Q: The target is the ATP-dependent Clp protease adaptor ClpS from Bacteroidota.

Target sequence: MSNTKELQKSITLEQTVQEHQLVVHNDEINTFDWVIQSLVEICDHSQEQAEQCAMIIHHKGRYSVQHGLLDKLQPMKSGLTDRGIGATIE

Starting minibinder: GFRGFRFFLREKFIKMDEEEFEKYAEEMIRFLARELGEEVDPESVRRVLSYNYRLDKAEAERLR

Backbone model:
């Protein structure tokens, strides 16, 4: 009981202070243009960077588009998923 | 894959002259090699991009 709560608190704290990756996943619903626009608007990409990342996601199925702490990445993930783009923090 | 990839490339390519295309292709190849390393064959990527560029330009000129 107490050990389970302490372990959960320790795991949560570790995730808050460590670096993570924001990964965008390929799909068959979104257009190239919509994904590119979303990376520029939400993930602070230049147009060129967004085009390059969209190409890799399209070709390889997934790619990290940003990195940082959870407080940086969580709003970006939410913005992408609100637009129908699959994204995870890893 | 994401929709409209072929249309996206065609729309970019018909607006590029050869110098602009060469810069685009070199930047894309450098980016892919940096991010994917040995998984990408730069010559194969260049061949595919160049083939599609020439095809798209030829079609655009024919329809002028």
């Amino acid at each position: 009981m107490s050990n389970t709560k302490e372990l959960q608190k320790s795991i949560t704290l570790e995730q808050t202070v460590q670096e993570h990756q924001l990964v965008v996943h390929n799909d068959e619903i979104n257009t190239f243009d919509w994904v590119i626009q979303s990376l520029v608007e939400i993930c602070d990409h230049s147009q060129e960077q967004a085009e390059q990342c969209a190409m890799i996601i399209h070709h390889k199925g997934r790619y990290s588009v940003q990195h940082g702490l959870l407080d940086k990445l969580q709003p970006m993930k939410s913005g992408l998923t609100d637009r129908g783009i699959g994204a995870t923090i890893e | 894959g994401f929709r409209g990839f072929r249309f996206f490339l065609r729309e970019k390519f018909i607006k590029m002259d050869e110098e602009e295309f060469e810069k685009y292709a070199e930047e894309m190849i450098r980016f892919l090699a940096r991010e994917l390393g040995e998984e990408v064959d730069p010559e194969s990527v260049r061949r595919v991009l160049s083939y599609n560029y020439r095809l798209d330009k030829a079609e655009a000129e024919r329809l002028r």

A: All structures and outcomes here are computed rather than measured, so real binding may differ.

Q: The binder's loop residue Arg3 lies against target Glu28, Ile29 and Thr31, with backbone hydrogen bonds to Asn30 and Phe32. Is Arg3 to Asp likely to make the binder stickier?

A: No, likely less sticky. No reliable bound arrangement emerges, perhaps because the new negative charge is repelled by target Glu28.

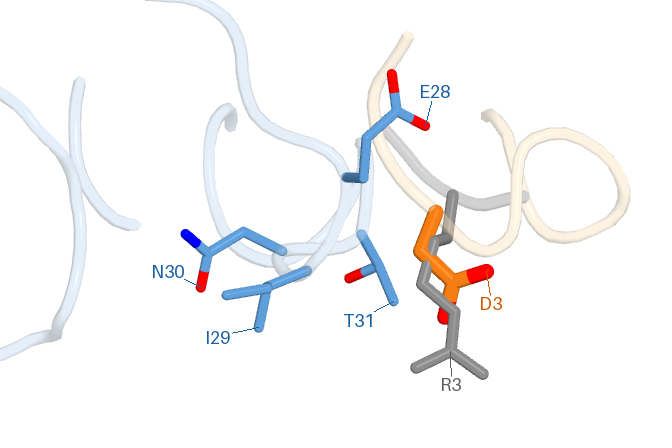
Arg3 to Asp, with the old side chain gray, the new one orange, and target Glu28, Ile29, Asn30 and Thr31 blue. Throughout, dashed lines are the polar contacts of just the one model drawn; some don't hold up in repeat predictions, and the text doesn't count them.

Q: Leu36, in the binder's second helix, touches target Lys60. Which direction does affinity move with Leu36 to Glu?

A: It is predicted to stay about where it is. Glu36 keeps the contact and adds a salt bridge, while binder Gly1 gains a backbone hydrogen bond to target Glu28. The cost of shedding water may offset these gains. Leu36 stays.

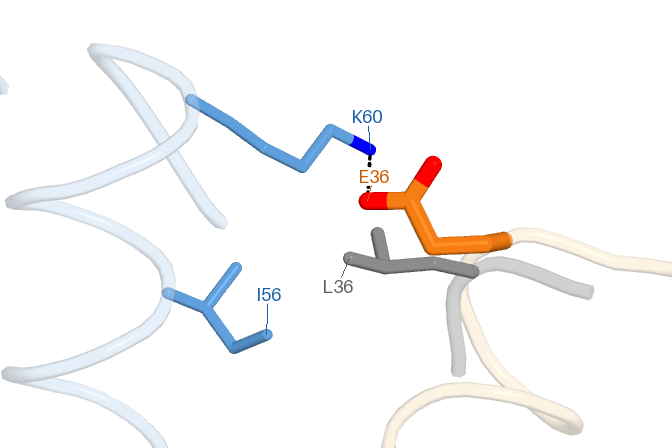
Leu36 to Glu, with target Ile56 and Lys60.

Q: Binder Glu39, in a loop, forms a salt bridge with target Lys60. Give me a call on Glu39 to Arg: keep, cut, or indifferent?

A: Cut; predicted binding worsens. The binder's placement becomes uncertain, plausibly because an attraction turns into repulsion between positive charges.

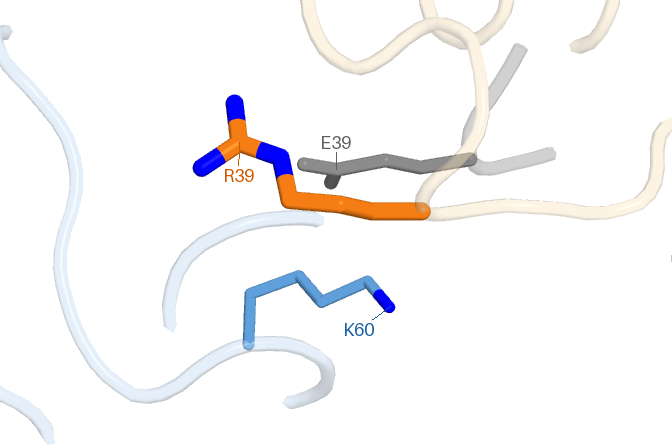
Glu39 to Arg, with target Lys60.

Q: Back at the binder's contact with target Glu28, Ile29 and Thr31, explain what Arg3 to His does.

A: It is expected to impair binding, and gives no dependable complex. Histidine is shorter and mostly uncharged, so this position may need length or positive charge.

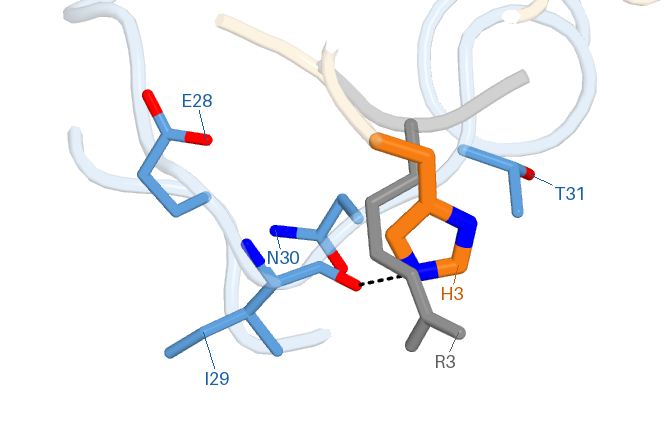
Arg3 to His, with target Glu28 through Thr31.

Q: Glu27, in the binder's second helix, sits near another negative charge, target Glu48. Is binding diminished by Glu27 to Arg?

A: No, modelled binding is greatly enhanced. Arg27 rests against target Glu48 and forms a salt bridge, so replacing repulsion with attraction is the likely cause. Hydrogen bonds also appear from binder Gly1 to target Glu28 and binder Tyr24 to target Glu51. This variant becomes the current lead.

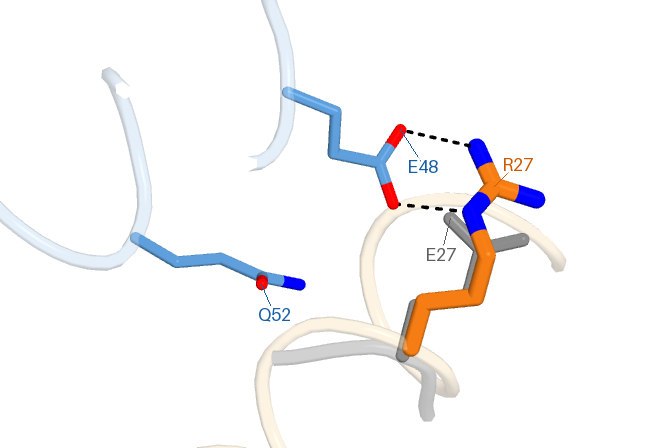
Glu27 to Arg, with target Glu48 and Gln52.

Q: On the same helix, Tyr24 touches target Glu48 and hydrogen-bonds to Glu51. Is Tyr24 to Trp likely to make the binder stickier?

A: Yes, likely much stickier, and it joins the current lead. Trp24 still bonds to target Glu51 but loses the Glu48 contact, so the contacts do not explain the gain.

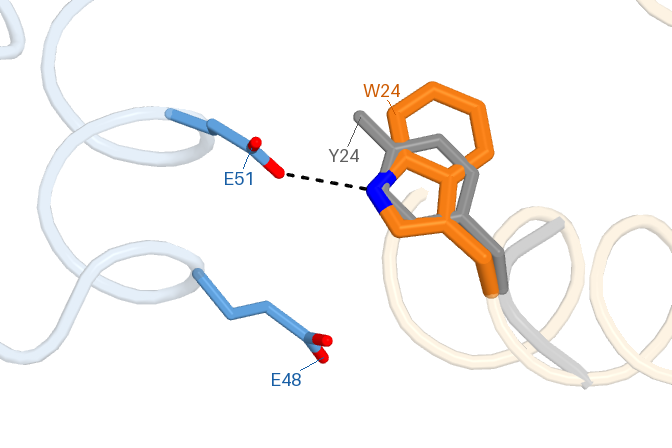
Tyr24 to Trp, with target Glu48 and Glu51.

Q: Lys12, in the binder's first helix, lies against target Glu51 in a salt bridge. Which way does affinity move with Lys12 to Glu?

A: Sharply downward, by prediction. Glu12 puts a negative charge beside target Glu51, probably repelling its former partner. Lys12 stays.

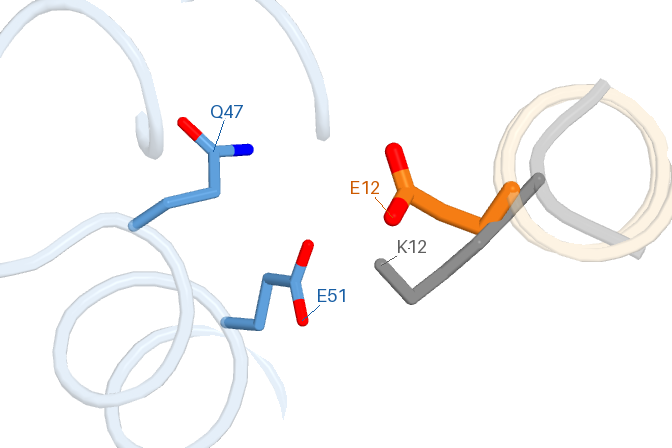
Lys12 to Glu, with target Gln47 and Glu51.

Q: The binder's loop residue Phe2 nestles among target Asn26, Asp27, Asn30, Phe32, Val35 and Ile57, with backbone hydrogen bonds to Asn26, Asp27 and His58. What is your call on Phe2 to Tyr?

A: Cut; computed binding is far worse. The binder shifts, Tyr2 only grazes target His58, and binder Phe5 takes over the bonds to target Asn26 and Asp27. Binder Gly1 and Arg3 also lose contacts. The pocket seems unable to accommodate the added hydroxyl.

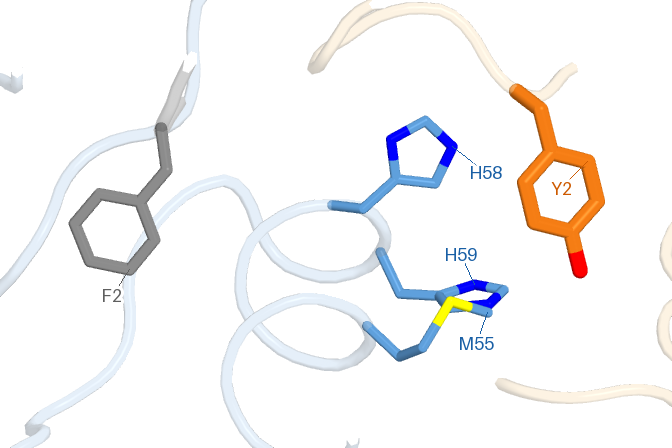
Phe2 to Tyr, with the old binder overlaid on the new pose, and target Met55, His58 and His59.

Q: Phe31, in the binder's second helix, contacts target Gln52, Ile56 and Tyr63. Explain what Phe31 to Tyr does.

A: It leaves predicted binding about the same. Tyr31 keeps those contacts and hydrogen-bonds to target Tyr63, while binder Glu39 bonds to target His59. These bonds may merely replace ones to water. The mutation is not carried forward.

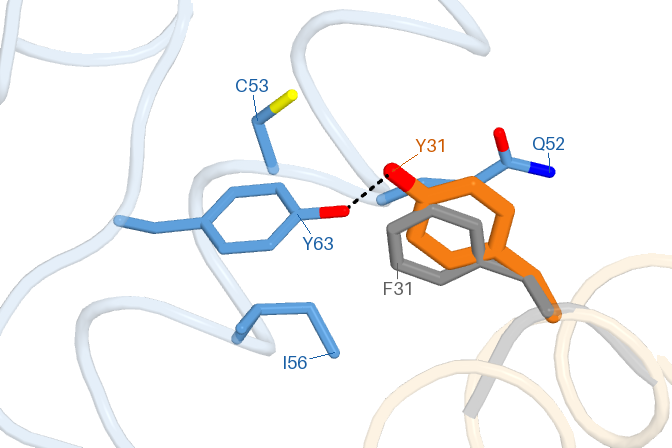
Phe31 to Tyr, with target Gln52, Cys53, Ile56 and Tyr63.

Q: This round combines Gly1 to Leu, Lys12 to Ile and Glu35 to Asn. Gly1 bonds to target Glu28, Lys12 pairs with target Glu51, and second-helix Glu35 touches target Ile56 and hydrogen-bonds to Tyr63. Is binding diminished?

A: Yes, greatly, in the prediction. Leu1 makes a backbone bond to target Asp27 and touches His58, Asn35 preserves the old contacts, and Ile12 hardly reaches target Glu51. The lost salt bridge is a plausible cause, but no mutation is isolated. None is kept.

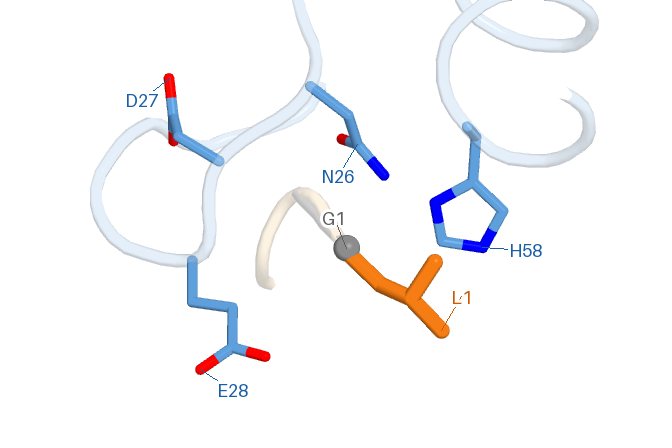
Gly1 to Leu, with target Asn26, Asp27, Glu28 and His58.

Q: Binder Phe2 fills its pocket, while on the second helix Met28 touches target Glu51, Gln52 and Met55, and Leu32 touches target Met55 and Ile56. Are Phe2 to Lys, Met28 to Ile and Leu32 to Ile together likely to make it stickier?

A: No, likely far less sticky, with no trustworthy placement. Losing the aromatic ring may hurt, and isoleucines may fit the helix less well, but these effects cannot be separated.

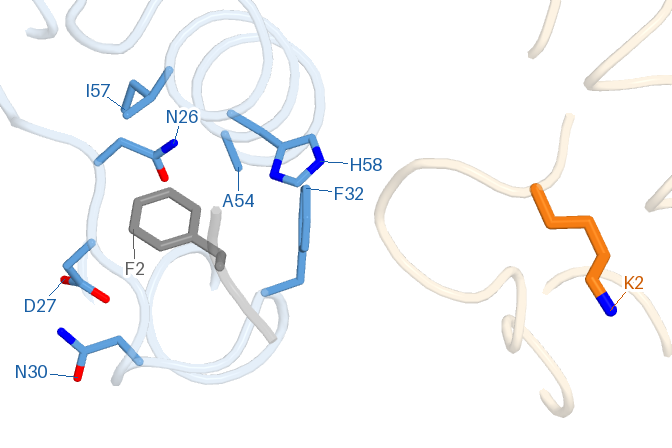
Phe2 to Lys, overlaid on the earlier design's pose, with target residues including Asn26, Asp27, Phe32 and Ile57.

Q: First-helix Phe5 touches target Phe32 and Met55, binder Glu35 meets target Ile56 and Tyr63, and binder Glu39 now only brushes target Lys60. Where does affinity go with Phe5 to Arg, Glu35 to Gly and Glu39 to Ala?

A: Predicted affinity falls steeply, and the complex is poorly defined. A charge on a hydrophobic patch and a helix-loosening glycine are both suspects. The current lead stands.

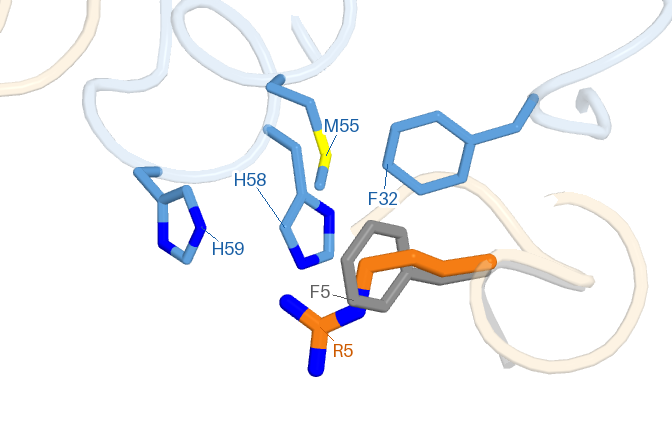
Phe5 to Arg, with target Phe32, Met55, His58 and His59.

Q: Binder Arg3 still lies along target Glu28, Ile29 and Thr31. Keep, cut, or indifferent on Arg3 to Lys?

A: Indifferent; modelled binding is essentially flat. Lys3 loses contact with target Glu28 but keeps the rest, backbone bonds included. Given the Asp and His results, a long positive side chain seems to be what counts. Arg3 stays.

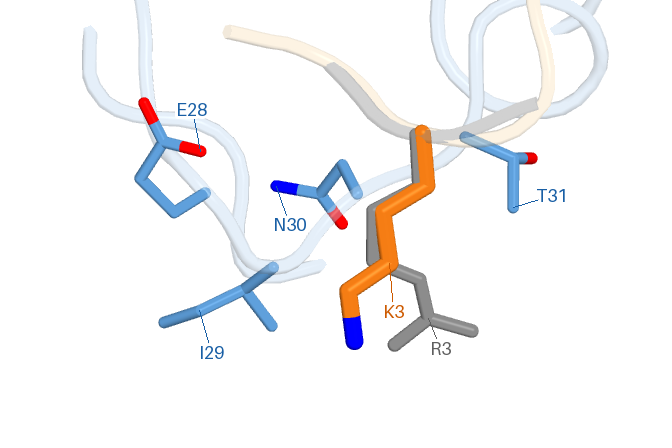
Arg3 to Lys, with target Glu28 through Thr31.

Q: Binder Phe5 touches target Phe32 and Met55, its helix neighbour Phe8 touches target Phe32, Ile36 and Glu51, and binder Phe31 touches target Gln52, Ile56 and Tyr63. Explain what Phe5 to Met, Phe8 to Trp and Phe31 to Gln do together.

A: They are predicted to enhance binding, and all enter the current lead. Met5 and Trp8 retain the old contacts, and Trp8 also reaches target Met55. Gln31 keeps only target Gln52, and binder Leu36 loses touch with target Ile56. The larger ring may cover the hydrophobic patch better, though no single mutation can take the credit.

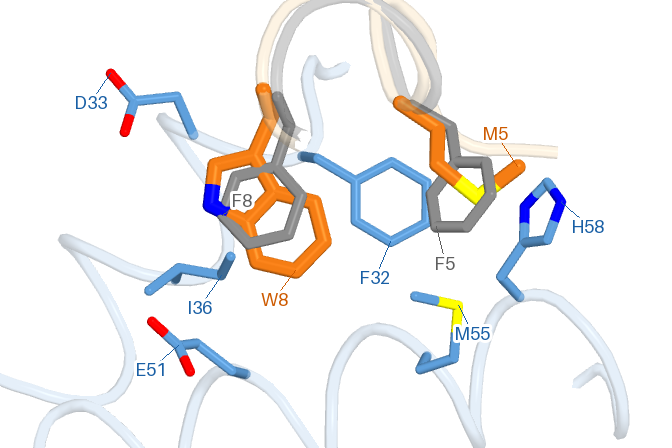
Phe8 to Trp and Phe5 to Met, with target residues including Phe32, Ile36, Glu51 and Met55.

Q: In this lead, Arg3 has the same partners as before. Is binding diminished by Arg3 to Lys now?

A: No, it is expected to be about the same. Lys3 keeps every contact, this time including target Glu28, again suggesting that either positive residue serves. Arg3 remains.

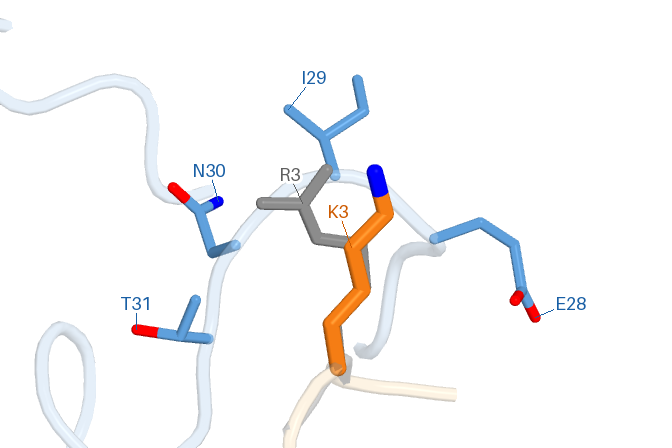
Arg3 to Lys, with target Glu28, Ile29, Asn30 and Thr31.

Q: Binder Arg27 forms a salt bridge with target Glu48. Is Arg27 to Tyr likely to make the binder stickier?

A: No, likely much less sticky. Tyr27 touches target Glu48 and Gln52 and hydrogen-bonds to the latter, which apparently cannot replace the charge pair.

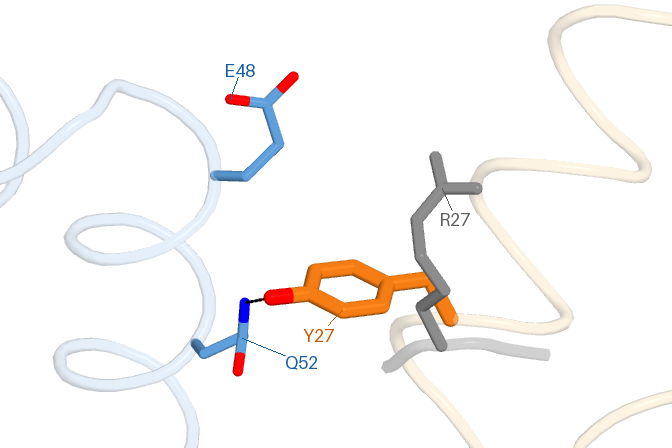
Arg27 to Tyr, with target Glu48 and Gln52.

Q: Binder Phe2 sits in the pocket lined by target Phe32, Val35 and Ile57. Which direction does affinity move with Phe2 to Gln?

A: Far downward, as computed, with no convincing bound structure. A polar amide probably cannot fill that hydrophobic space as the ring does.

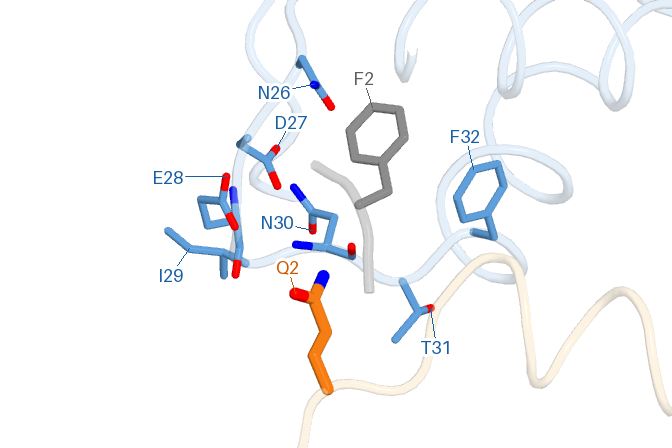
Phe2 to Gln, overlaid on the earlier design's pose, with target Asn26 through Phe32.

Q: Binder Gly1 bonds to target Glu28, while binder Met5 and Trp8 cover the patch around target Phe32 and Met55. What is your call on Gly1 to Gln, Met5 to Leu and Trp8 to Arg?

A: Cut; predicted binding worsens greatly. The binder slides, and Leu5 takes over Phe2's backbone bonds to target Asn26 and Asp27. Binder Phe7 moves onto the patch, Arg8 meets target Thr31 and Asp33, and binder Gln1 finds no stable partner. Losing the tryptophan may drive the shift, but the mutations come together.

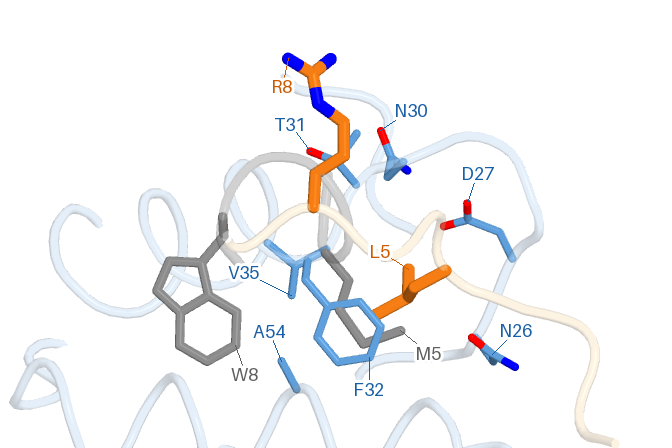
Met5 to Leu and Trp8 to Arg, with the old binder overlaid on the new pose, and target residues including Asn26, Asp27, Thr31 and Phe32.

Q: Which design comes out best overall?

A: The one carrying Phe5 to Met, Phe8 to Trp, Tyr24 to Trp, Glu27 to Arg and Phe31 to Gln. It is predicted to bind far better than the start, with a confidently modelled interface.

Final sequence: GFRGMRFWLREKFIKMDEEEFEKWAERMIRQLARELGEEVDPESVRRVLSYNYRLDKAEAERLR

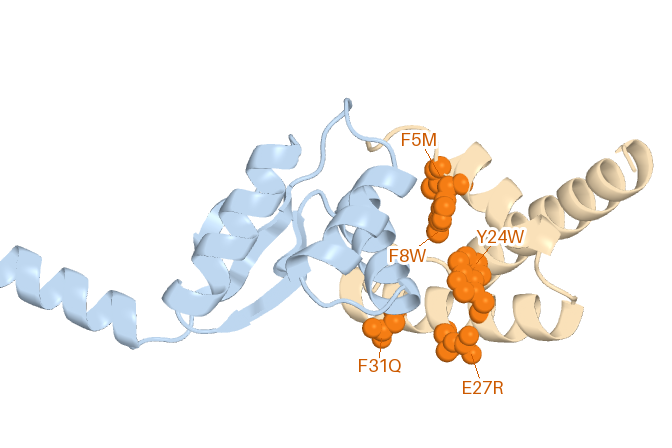
The final complex, with the target pale blue, the binder pale orange, and side chains that differ from the start as orange spheres.

Q: What does this target want from a binder?

A: The predictions favor an N-terminal loop held by backbone hydrogen bonds, with Phe2 in the pocket at target Phe32, Val35 and Ile57, followed by Arg or Lys at position 3. They favor positive partners for the target's acidic helix residues: binder Lys12 for target Glu51, and binder Arg27 for target Glu48. Binder position 24 does better with Trp than Tyr, and hydrophobic residues at 5 and 8 suit the patch at target Phe32 and Met55.

They disfavor Tyr or Gln at binder position 2, Asp or His at 3, loss of the positive charge at 12 or 27, and Arg at 39 near target Lys60. Extra polar bonds from binder positions 31 and 36 bring no clear predicted gain.